The starting design is a helical minibinder of 82 residues, and its target is a nucleotidyltransferase domain-containing protein from a candidate division NC10 bacterium.

Target sequence: MIPVPSISPEIFRSFGIRLAYLFGSRAAGRPAEQSDADVAILLCEPHSLDDLCRAVADLESVVGRTLGCAAHVIPLNGASALLRFEAIRHGRVLFAADGAERIQFEVRTLREYEEFRRRQDLYYRAMLTRLVGVAP

Starting binder sequence: MSFEEEYKEFQKDLIMLIISQQSDKFYQRYLVRKMKKRVKKNPEIRKLYKEFIKVAKEVMEEFGIPESELFEELEEEISEEE

Folding the sequences together gives this model.
């Protein structure tokens, strides 16, 4: 398991972030400093779209400087169960302002994801089958 | 990363783009950004990526899934639009 990046909790707090997860290739245990760093965040409510966009941009800059690689920050506020599950599935927590809040968020996400998954698996499987058929 | 690993990551991101919801615009931009980066990295396999896009359009039409603005953006990048 690759260690989570060291980012000061005060940075997350200063943006009003409640939760932050590492996801994507780094969370899945893929090695390499050149791999993009993918971070999902949950911003406190209420928030403006401007605040959300600013937090996204500023964190991308901080993470990119800290790790020396491209960084992508994705907000979870209003996100589908699919995206929320992608963020939590590997358990790579960068920051949680409140442990009980984190657990509640994850439980709700898992419940809602099971409902979403049943509806979308048909599309996913059909698409994958056809794309594999085109590949060399 | 091997040639096979590269196009499999593109396939996965393309599928996720298509099945993602409109409420996930940041995620859609993230996926498109990743796919565009792969196109720039390996221009030799652009023809294969074009075929993936063609198949994706066929599946979206079959299931009645509308093309998003971000999917159109990806399509333009692969075509080397002006």
């Amino acid at each position: 398991m690759i260690p989570v990046p060291s980012i000061s909790p005060e940075i997350f707090r200063s943006f009003g972030i409640r939760l932050a997860y590492l996801f994507g290739s780094r969370a899945a245990g893929r090695p390499a400093e050149q791999s993009d760093a993918d971070v999902a965040i949950l911003l406190c409510e209420p928030h403006s779209l401007d605040d959300l966009c600013r937090a996204v941009a500023d964190l991308e800059s901080v993470v990119g400087r800290t790790l020396g690689c491209a960084a992508h920050v994705i907000p979870l506020n209003g996100a589908s169960a699919l995206l929320r599950f992608e963020a939590i599935r590997h358990g790579r927590v960068l920051f949680a302002a409140d442990g009980a809040e984190r657990i509640q968020f994850e439980v709700r996400t898992l419940r809602e994801y099971e409902e979403f998954r049943r509806r979308q698996d048909l599309y996913y499987r059909a698409m994958l089958t056809r794309l594999v058929g085109v590949a060399p | 990363m091997s040639f096979e690993e590269e196009y499999k990551e593109f396939q996965k991101d393309l599928i996720m783009l298509i099945i993602s919801q409109q409420s996930d615009k940041f995620y859609q931009r993230y996926l498109v950004r990743k796919m565009k980066k792969r196109v720039k990295k390996n221009p030799e396999i652009r023809k294969l990526y074009k075929e993936f896009i063609k198949v994706a359009k066929e599946v979206m039409e079959e299931f009645g899934i509308p093309e998003s603005e971000l999917f159109e953006e990806l399509e333009e990048e692969i075509s080397e639009e002006e």

Binder helices 1 and 3 lie against a target helix bearing Y123, Y124, M127, R130 and L131. The loop after helix 1 hydrogen bonds to target S80, and helix 2 reaches a patch around target D38, H72 and I74. All structures and changes in binding described here are computed predictions, with none measured in the lab. Each trial mutates the parent, meaning the best design so far.

## Trial 1: R33N and E51D

R33, in binder helix 2, forms a salt bridge with target E60 and both hydrogen bonds to and packs against target H72. E51, in helix 3, rests on target V134. With R33N and E51D, predicted affinity is about unchanged, and the parent stays. N33 has no lasting contact and D51 only grazes target L131, while binder K12 gains a salt bridge with target E86. The old contacts may be dispensable, or the new bridge may compensate.

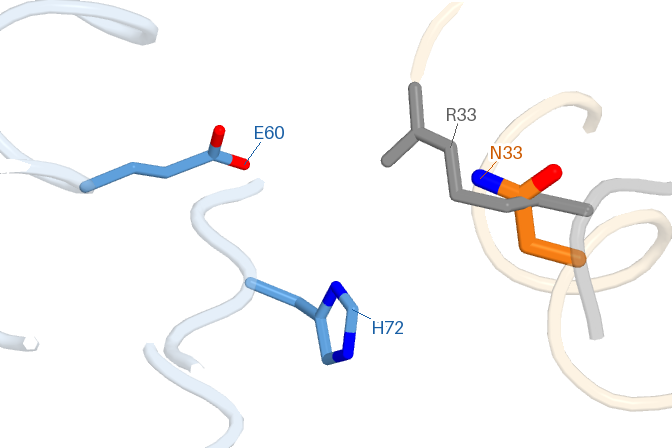
R33N near target E60 and H72, with the old side chain gray, the new one orange and target residues blue. Throughout, dashed lines are the polar contacts of just the one model drawn; some don't hold up in repeat predictions, and the text doesn't count them.

## Trial 2: K8E and M16K

Both mutations fall in helix 1, where K8 has no regular target contact and M16 packs against target L82 and E86. The modelled interface improves, and this design becomes the parent. K16 forms a salt bridge with E86, E8 brushes target Y124, and binder I15 and I19 gain packing on target Y123 and R119, respectively. Pairing lysine with an acidic neighbour is a plausible cause, although neither mutation is tested alone.

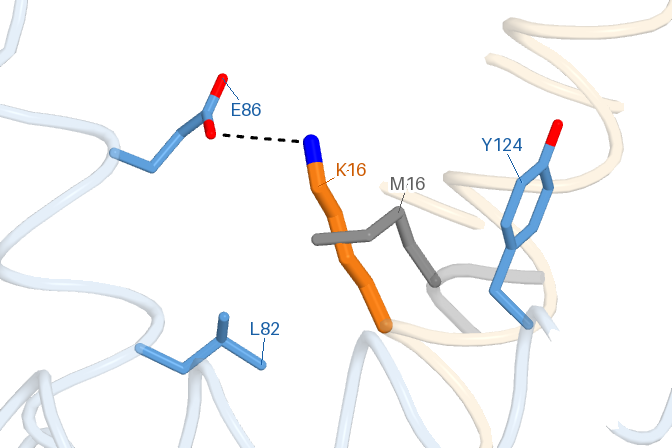
M16K with target L82, E86 and Y124.

## Trial 3: A56Q

A56Q enlarges a helix 3 residue that only just reaches target M127. The variant is expected to be a much weaker binder and is dropped. No reliable binding pose emerges, so contacts cannot explain the result, but glutamine may need more room than this site offers.

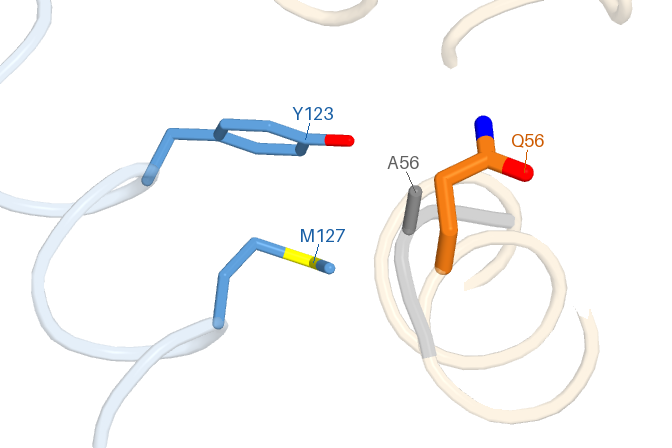
A56Q with target Y123 and M127.

## Trial 4: I15R and S23D

I15, in helix 1, sits among target Q120, Y123, Y124 and M127, while the loop residue S23 has no stable contact. Predicted affinity decreases with I15R and S23D, and the parent is kept. R15 packs only on Y124, and D23 lightly touches target S80. Putting a charge into a largely hydrophobic site is the likelier cost, though S23D may contribute.

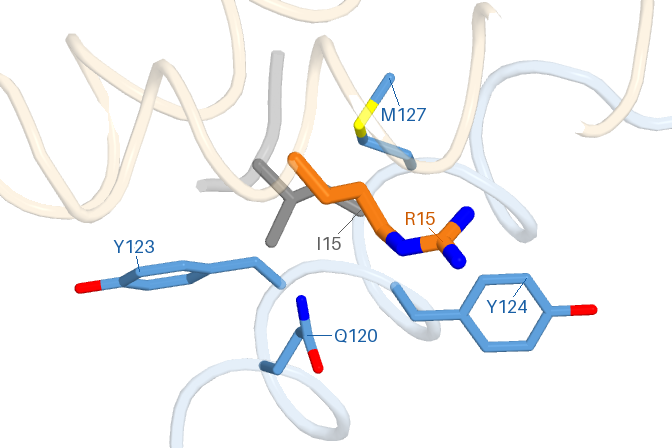
I15R with target Q120, Y123, Y124 and M127.

## Trial 5: E72K

E72K reverses a charge in binder helix 4, at a position with no persistent target contact. The modelled interface is essentially the same, so the parent stands. K72 also stays clear of the target, which probably explains why its charge matters little.

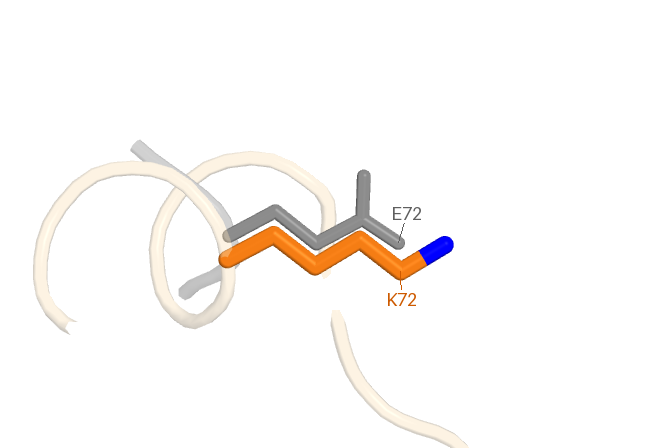
E72K, with no target residue close enough to be drawn.

## Trial 6: E9I and E51D

E9, in helix 1, skims target R30, and E51 skims target L131 and V134. After E9I and E51D, predicted affinity holds about level, and neither is adopted. I9 makes no consistent contact, while D51 packs on V134. Both positions appear peripheral in this parent.

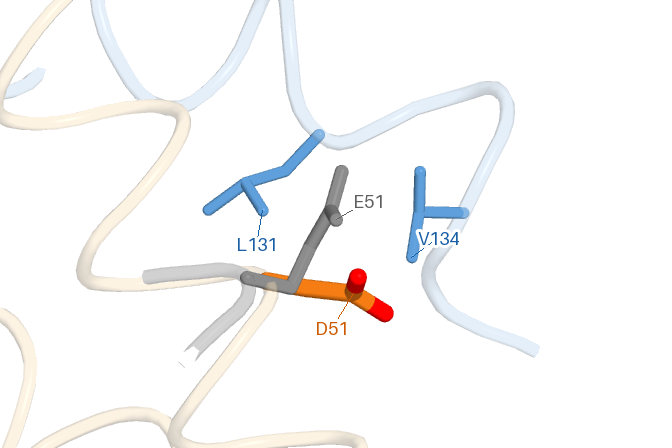
E51D with target L131 and V134.

## Trial 7: R38K

Binder R38, in helix 2, lies close to another positive charge, target R30. With R38K the design is expected to be a much stronger binder, and it becomes the parent. K38 is still near R30, but binder Q11 now hydrogen bonds to target Y124 and packs on it and M127, while V59 loses target R130. The smaller lysine may let helix 1 settle better, although the local contacts do not account for so large a gain.

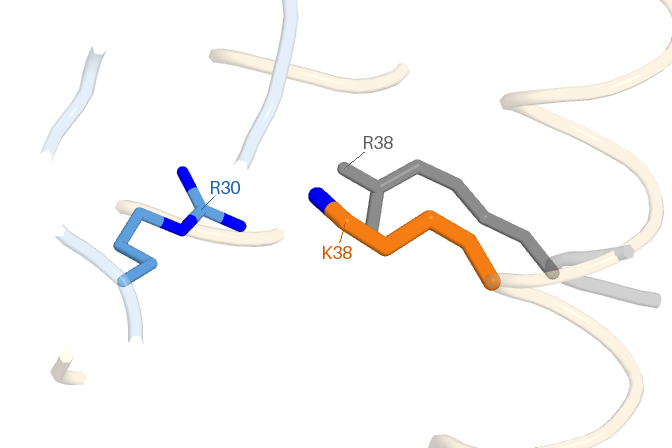
R38K beside target R30.

## Trial 8: E8N and E58W

E8 makes glancing contact with target Y124. E58, in helix 3, packs against target R130 and forms a salt bridge with it. E8N and E58W together make the modelled interface deteriorate sharply, and both are discarded. W58 retains the packing but cannot pair with the charge, a likely source of the loss. N8 no longer reaches Y124, and binder Q11 loses its hydrogen bond there, so either mutation could be responsible.

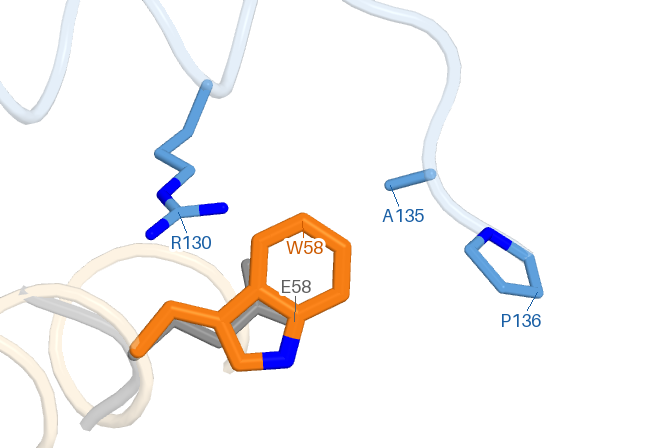
E58W with target R130, A135 and P136.

## Trial 9: S23Q and D24E

In the loop after helix 1, S23 lightly contacts target S80, and D24 hydrogen bonds to that residue's backbone and side chain. S23Q and D24E lengthen both side chains. Predicted affinity decreases steeply, leaving the parent in place. The pose is too uncertain to read, but the hydrogen bonds may depend on aspartate's short reach.

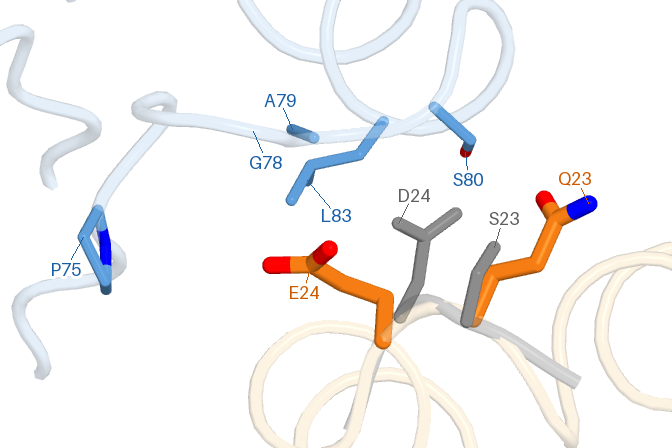
S23Q and D24E with target P75, G78, A79, S80 and L83.

## Trial 10: I19L

I19L reshapes a helix 1 side chain that packs against target L82, F116, R119, Q120 and Y123. Predicted affinity increases, and this variant is the new parent. L19 keeps R119, Q120 and Y123 but gives up L82 and F116, so extra contacts are not the explanation. Leucine branches farther from the backbone and favors helices more than isoleucine does, which may give a more comfortable fit.

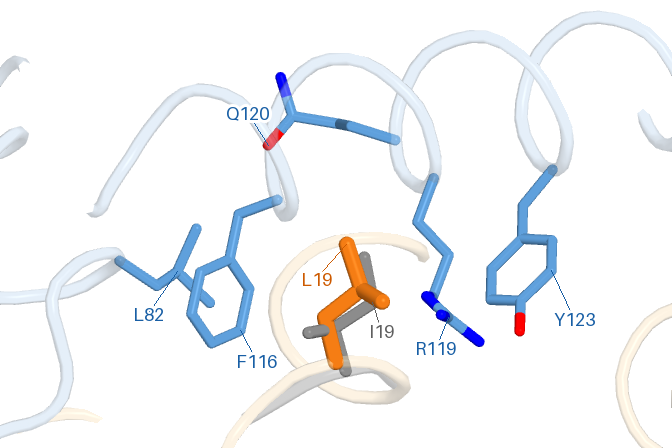
I19L with target L82, F116, R119, Q120 and Y123.

## Trial 11: D13L and I18V

In helix 1, D13 has no steady partner on the target, and I18 packs against target Y123. The design carrying D13L and I18V is expected to bind far more weakly and is set aside. L13 remains out of contact, V18 shifts to target M127, and binder Q11 and K12 lose their packing on target Y124. The shorter valine may alter how the helix sits, though D13L could share the blame.

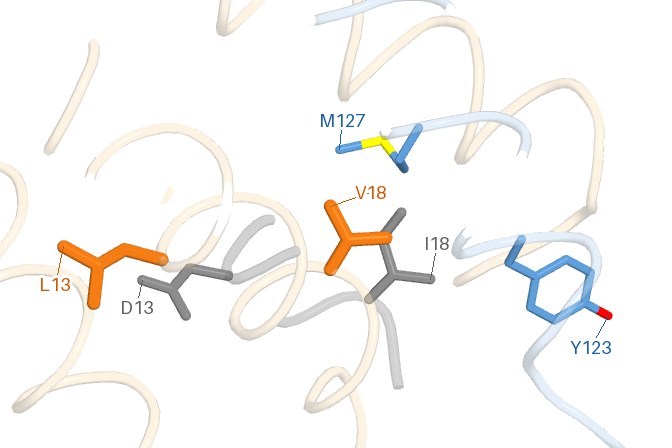
I18V and D13L with target Y123 and M127.

## Trial 12: E9D and L19K

In this parent, E9 forms a salt bridge with target R30, and L19 lies against target R119, Q120 and Y123. With E9D and L19K, the modelled interface deteriorates greatly, so neither is kept. No dependable pose is found. Lysine would bring positive charge into a packed site beside R119, and aspartate might fall short of R30; the two effects cannot be separated.

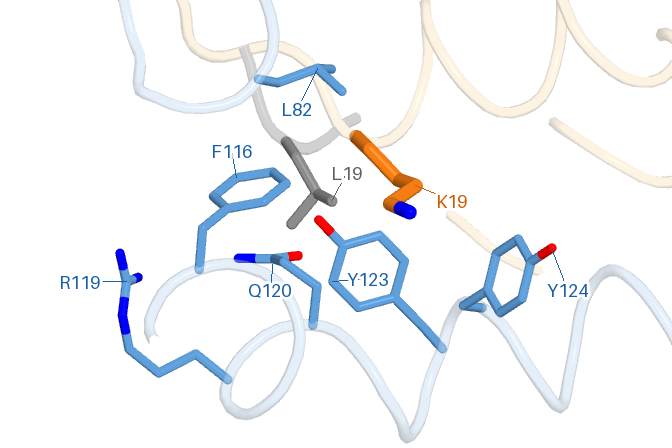
L19K with target L82, F116, R119, Q120, Y123 and Y124.

## Trial 13: V55L

V55L adds a carbon to a helix 3 residue nestled against target M127, R130 and L131. A large decrease in predicted affinity follows, and valine is retained. L55 loses M127, binder Q11 loses M127 and L131, and binder I18 loses target Y123. The extra bulk seems to disturb the seating of neighbouring helix 1.

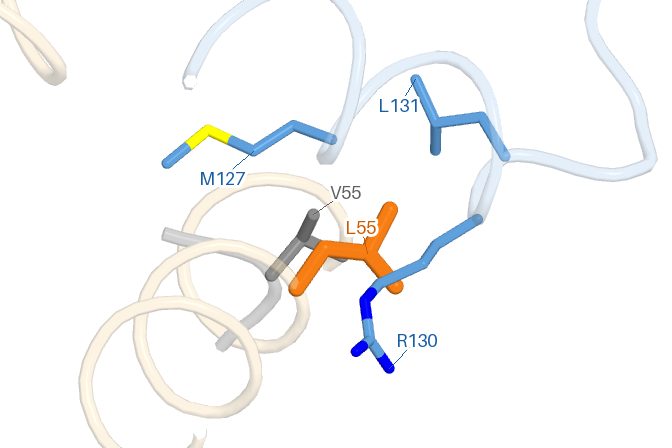
V55L with target M127, R130 and L131.

## Trial 14: F63M

F63, at the end of helix 3, covers target L122, Y123 and A126. F63M is expected to give a much weaker binder and is not carried forward. M63 reaches only Y123, and binder Q11 and E58 also lose packing. Flexible methionine probably cannot replace the broad, flat face of the ring.

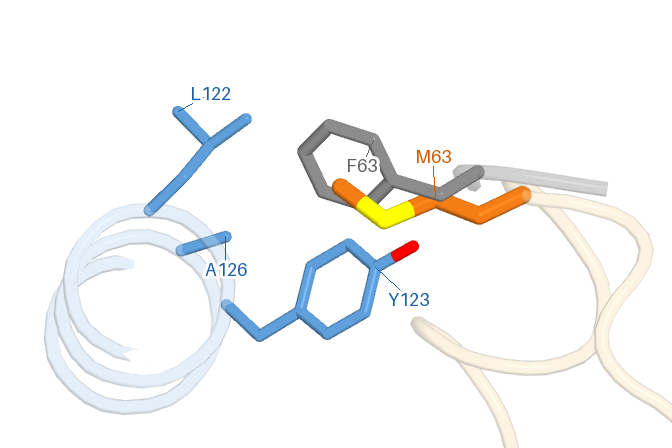
F63M with target L122, Y123 and A126.

## Trial 15: A56Q

A56Q returns on the current parent, where alanine still makes only faint contact with target M127. The modelled interface deteriorates markedly, and the parent is unchanged. This time a pose can be read: Q56 hydrogen bonds to target Y123 and packs on M127, but binder Q11 loses its packing on target Y124, M127 and L131. As suspected in trial 3, glutamine may crowd the site, gaining local contacts at its neighbours' expense.

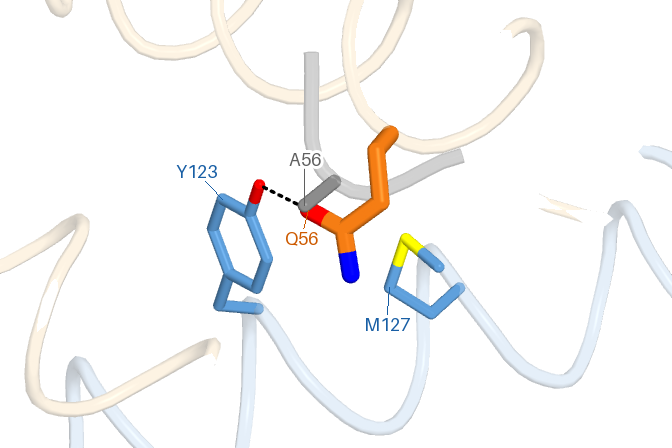
A56Q with target Y123 and M127.

## Trial 16: F52L

F52L removes an aromatic ring from helix 3 that rests on target L131. Predicted affinity decreases substantially, so phenylalanine stays. L52 touches both L131 and target V134, yet binder Q11, K12 and I15 each lose some packing on the target. The ring may help to support helix 1 as well as making its own contact.

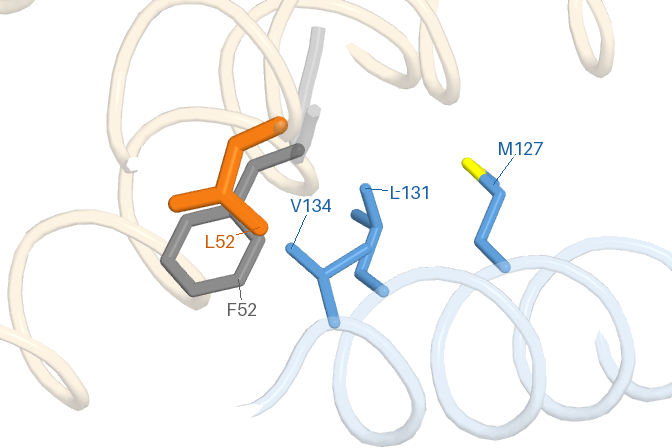
F52L with target M127, L131 and V134.

## Trial 17: I18V and M35L

I18V is now paired with M35L. I18 contacts target Y123, whereas M35, in helix 2, has no sustained target contact. The result is expected to be a far weaker binder and is rejected. L35 stays off the target, V18 again moves to M127, and binder Q11 and K12 again lose Y124. The repeat of trial 11's pattern implicates I18V, although it is never tested alone.

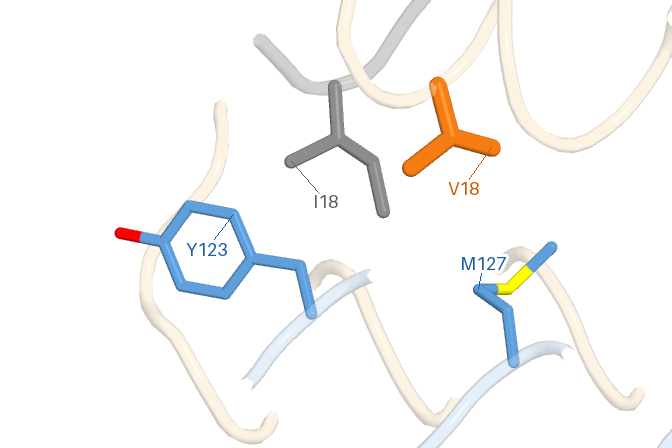
I18V with target Y123 and M127.

## Trial 18: F63M and P66K

F63M, at the ring covering target L122, Y123 and A126, is combined with P66K, at a loop position with no regular contact. The modelled interface deteriorates severely, and the parent remains. M63 again holds only Y123, and K66 finds no partner. Since F63M alone causes a large predicted loss, it is probably enough to explain this one.

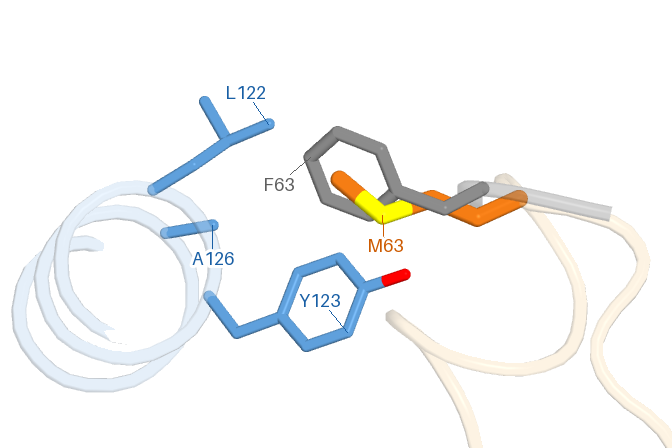
F63M with target L122, Y123 and A126.

## Trial 19: Y30T

Binder Y30, in helix 2, packs against target F23, D38 and I74. With Y30T, predicted affinity decreases drastically, and the mutation is not kept. The model offers no trustworthy pose, but threonine is presumably too small to fill the space and anchor this helix.

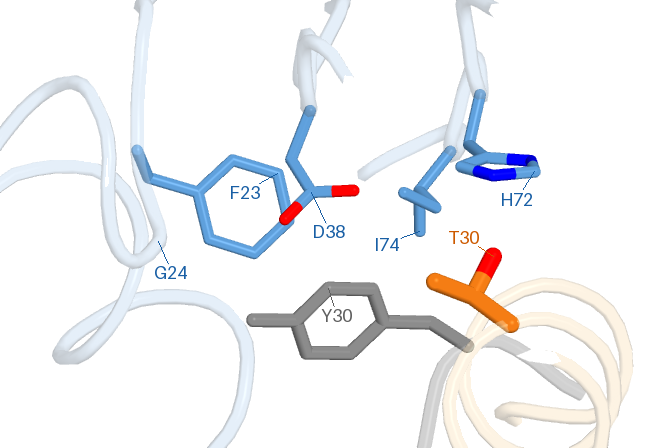
Y30T with target F23, G24, D38, H72 and I74.

## The final design

The best design overall comes from trial 10 and carries K8E, M16K, I19L and R38K. Its interface is modelled with confidence, and it is expected to be a much stronger binder than the starting design.

Final binder sequence: MSFEEEYEEFQKDLIKLILSQQSDKFYQRYLVRKMKKKVKKNPEIRKLYKEFIKVAKEVMEEFGIPESELFEELEEEISEEE

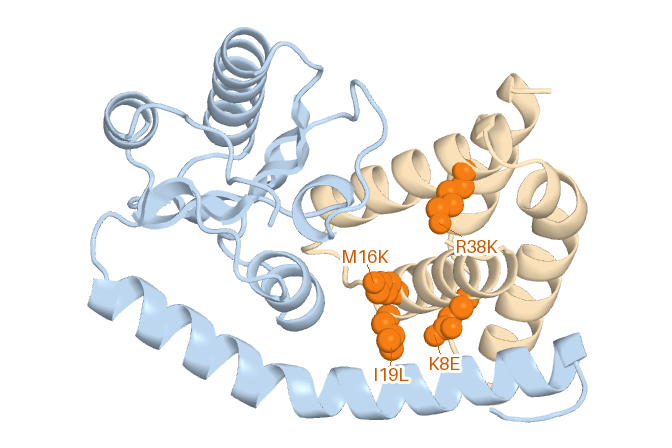
The whole final complex, with the target pale blue, the binder pale orange and side chains that differ from the start as orange spheres.

## What the target wants

The predictions favor closely fitted hydrophobic side chains along the target helix from R119 to L131. On the binder, this means isoleucine at 15 and 18, leucine at 19, phenylalanine at 52 and 63, and compact valine and alanine at 55 and 56. Binder Q11 lies against target Y124, M127 and L131, and it loses contacts in many variants with lower predicted affinity. On helix 2, the large ring of Y30 is favored against target F23, D38 and I74.

Around this core, the favored design pairs binder K16 with target E86, E58 and E62 with target R130, and D24 with target S80, although no trial isolates these polar interactions. Lysine is clearly preferred to arginine at binder position 38, near target R30. Binder positions 51 and 72 appear tolerant of the changes tried.

The predictions argue against added bulk at 55 or 56 and against losing the rings at 30, 52 or 63. Paired mutations also caution against positive charge at 15 or 19, a shorter side chain at 18, longer ones at 23 and 24, and losing the acid at 58.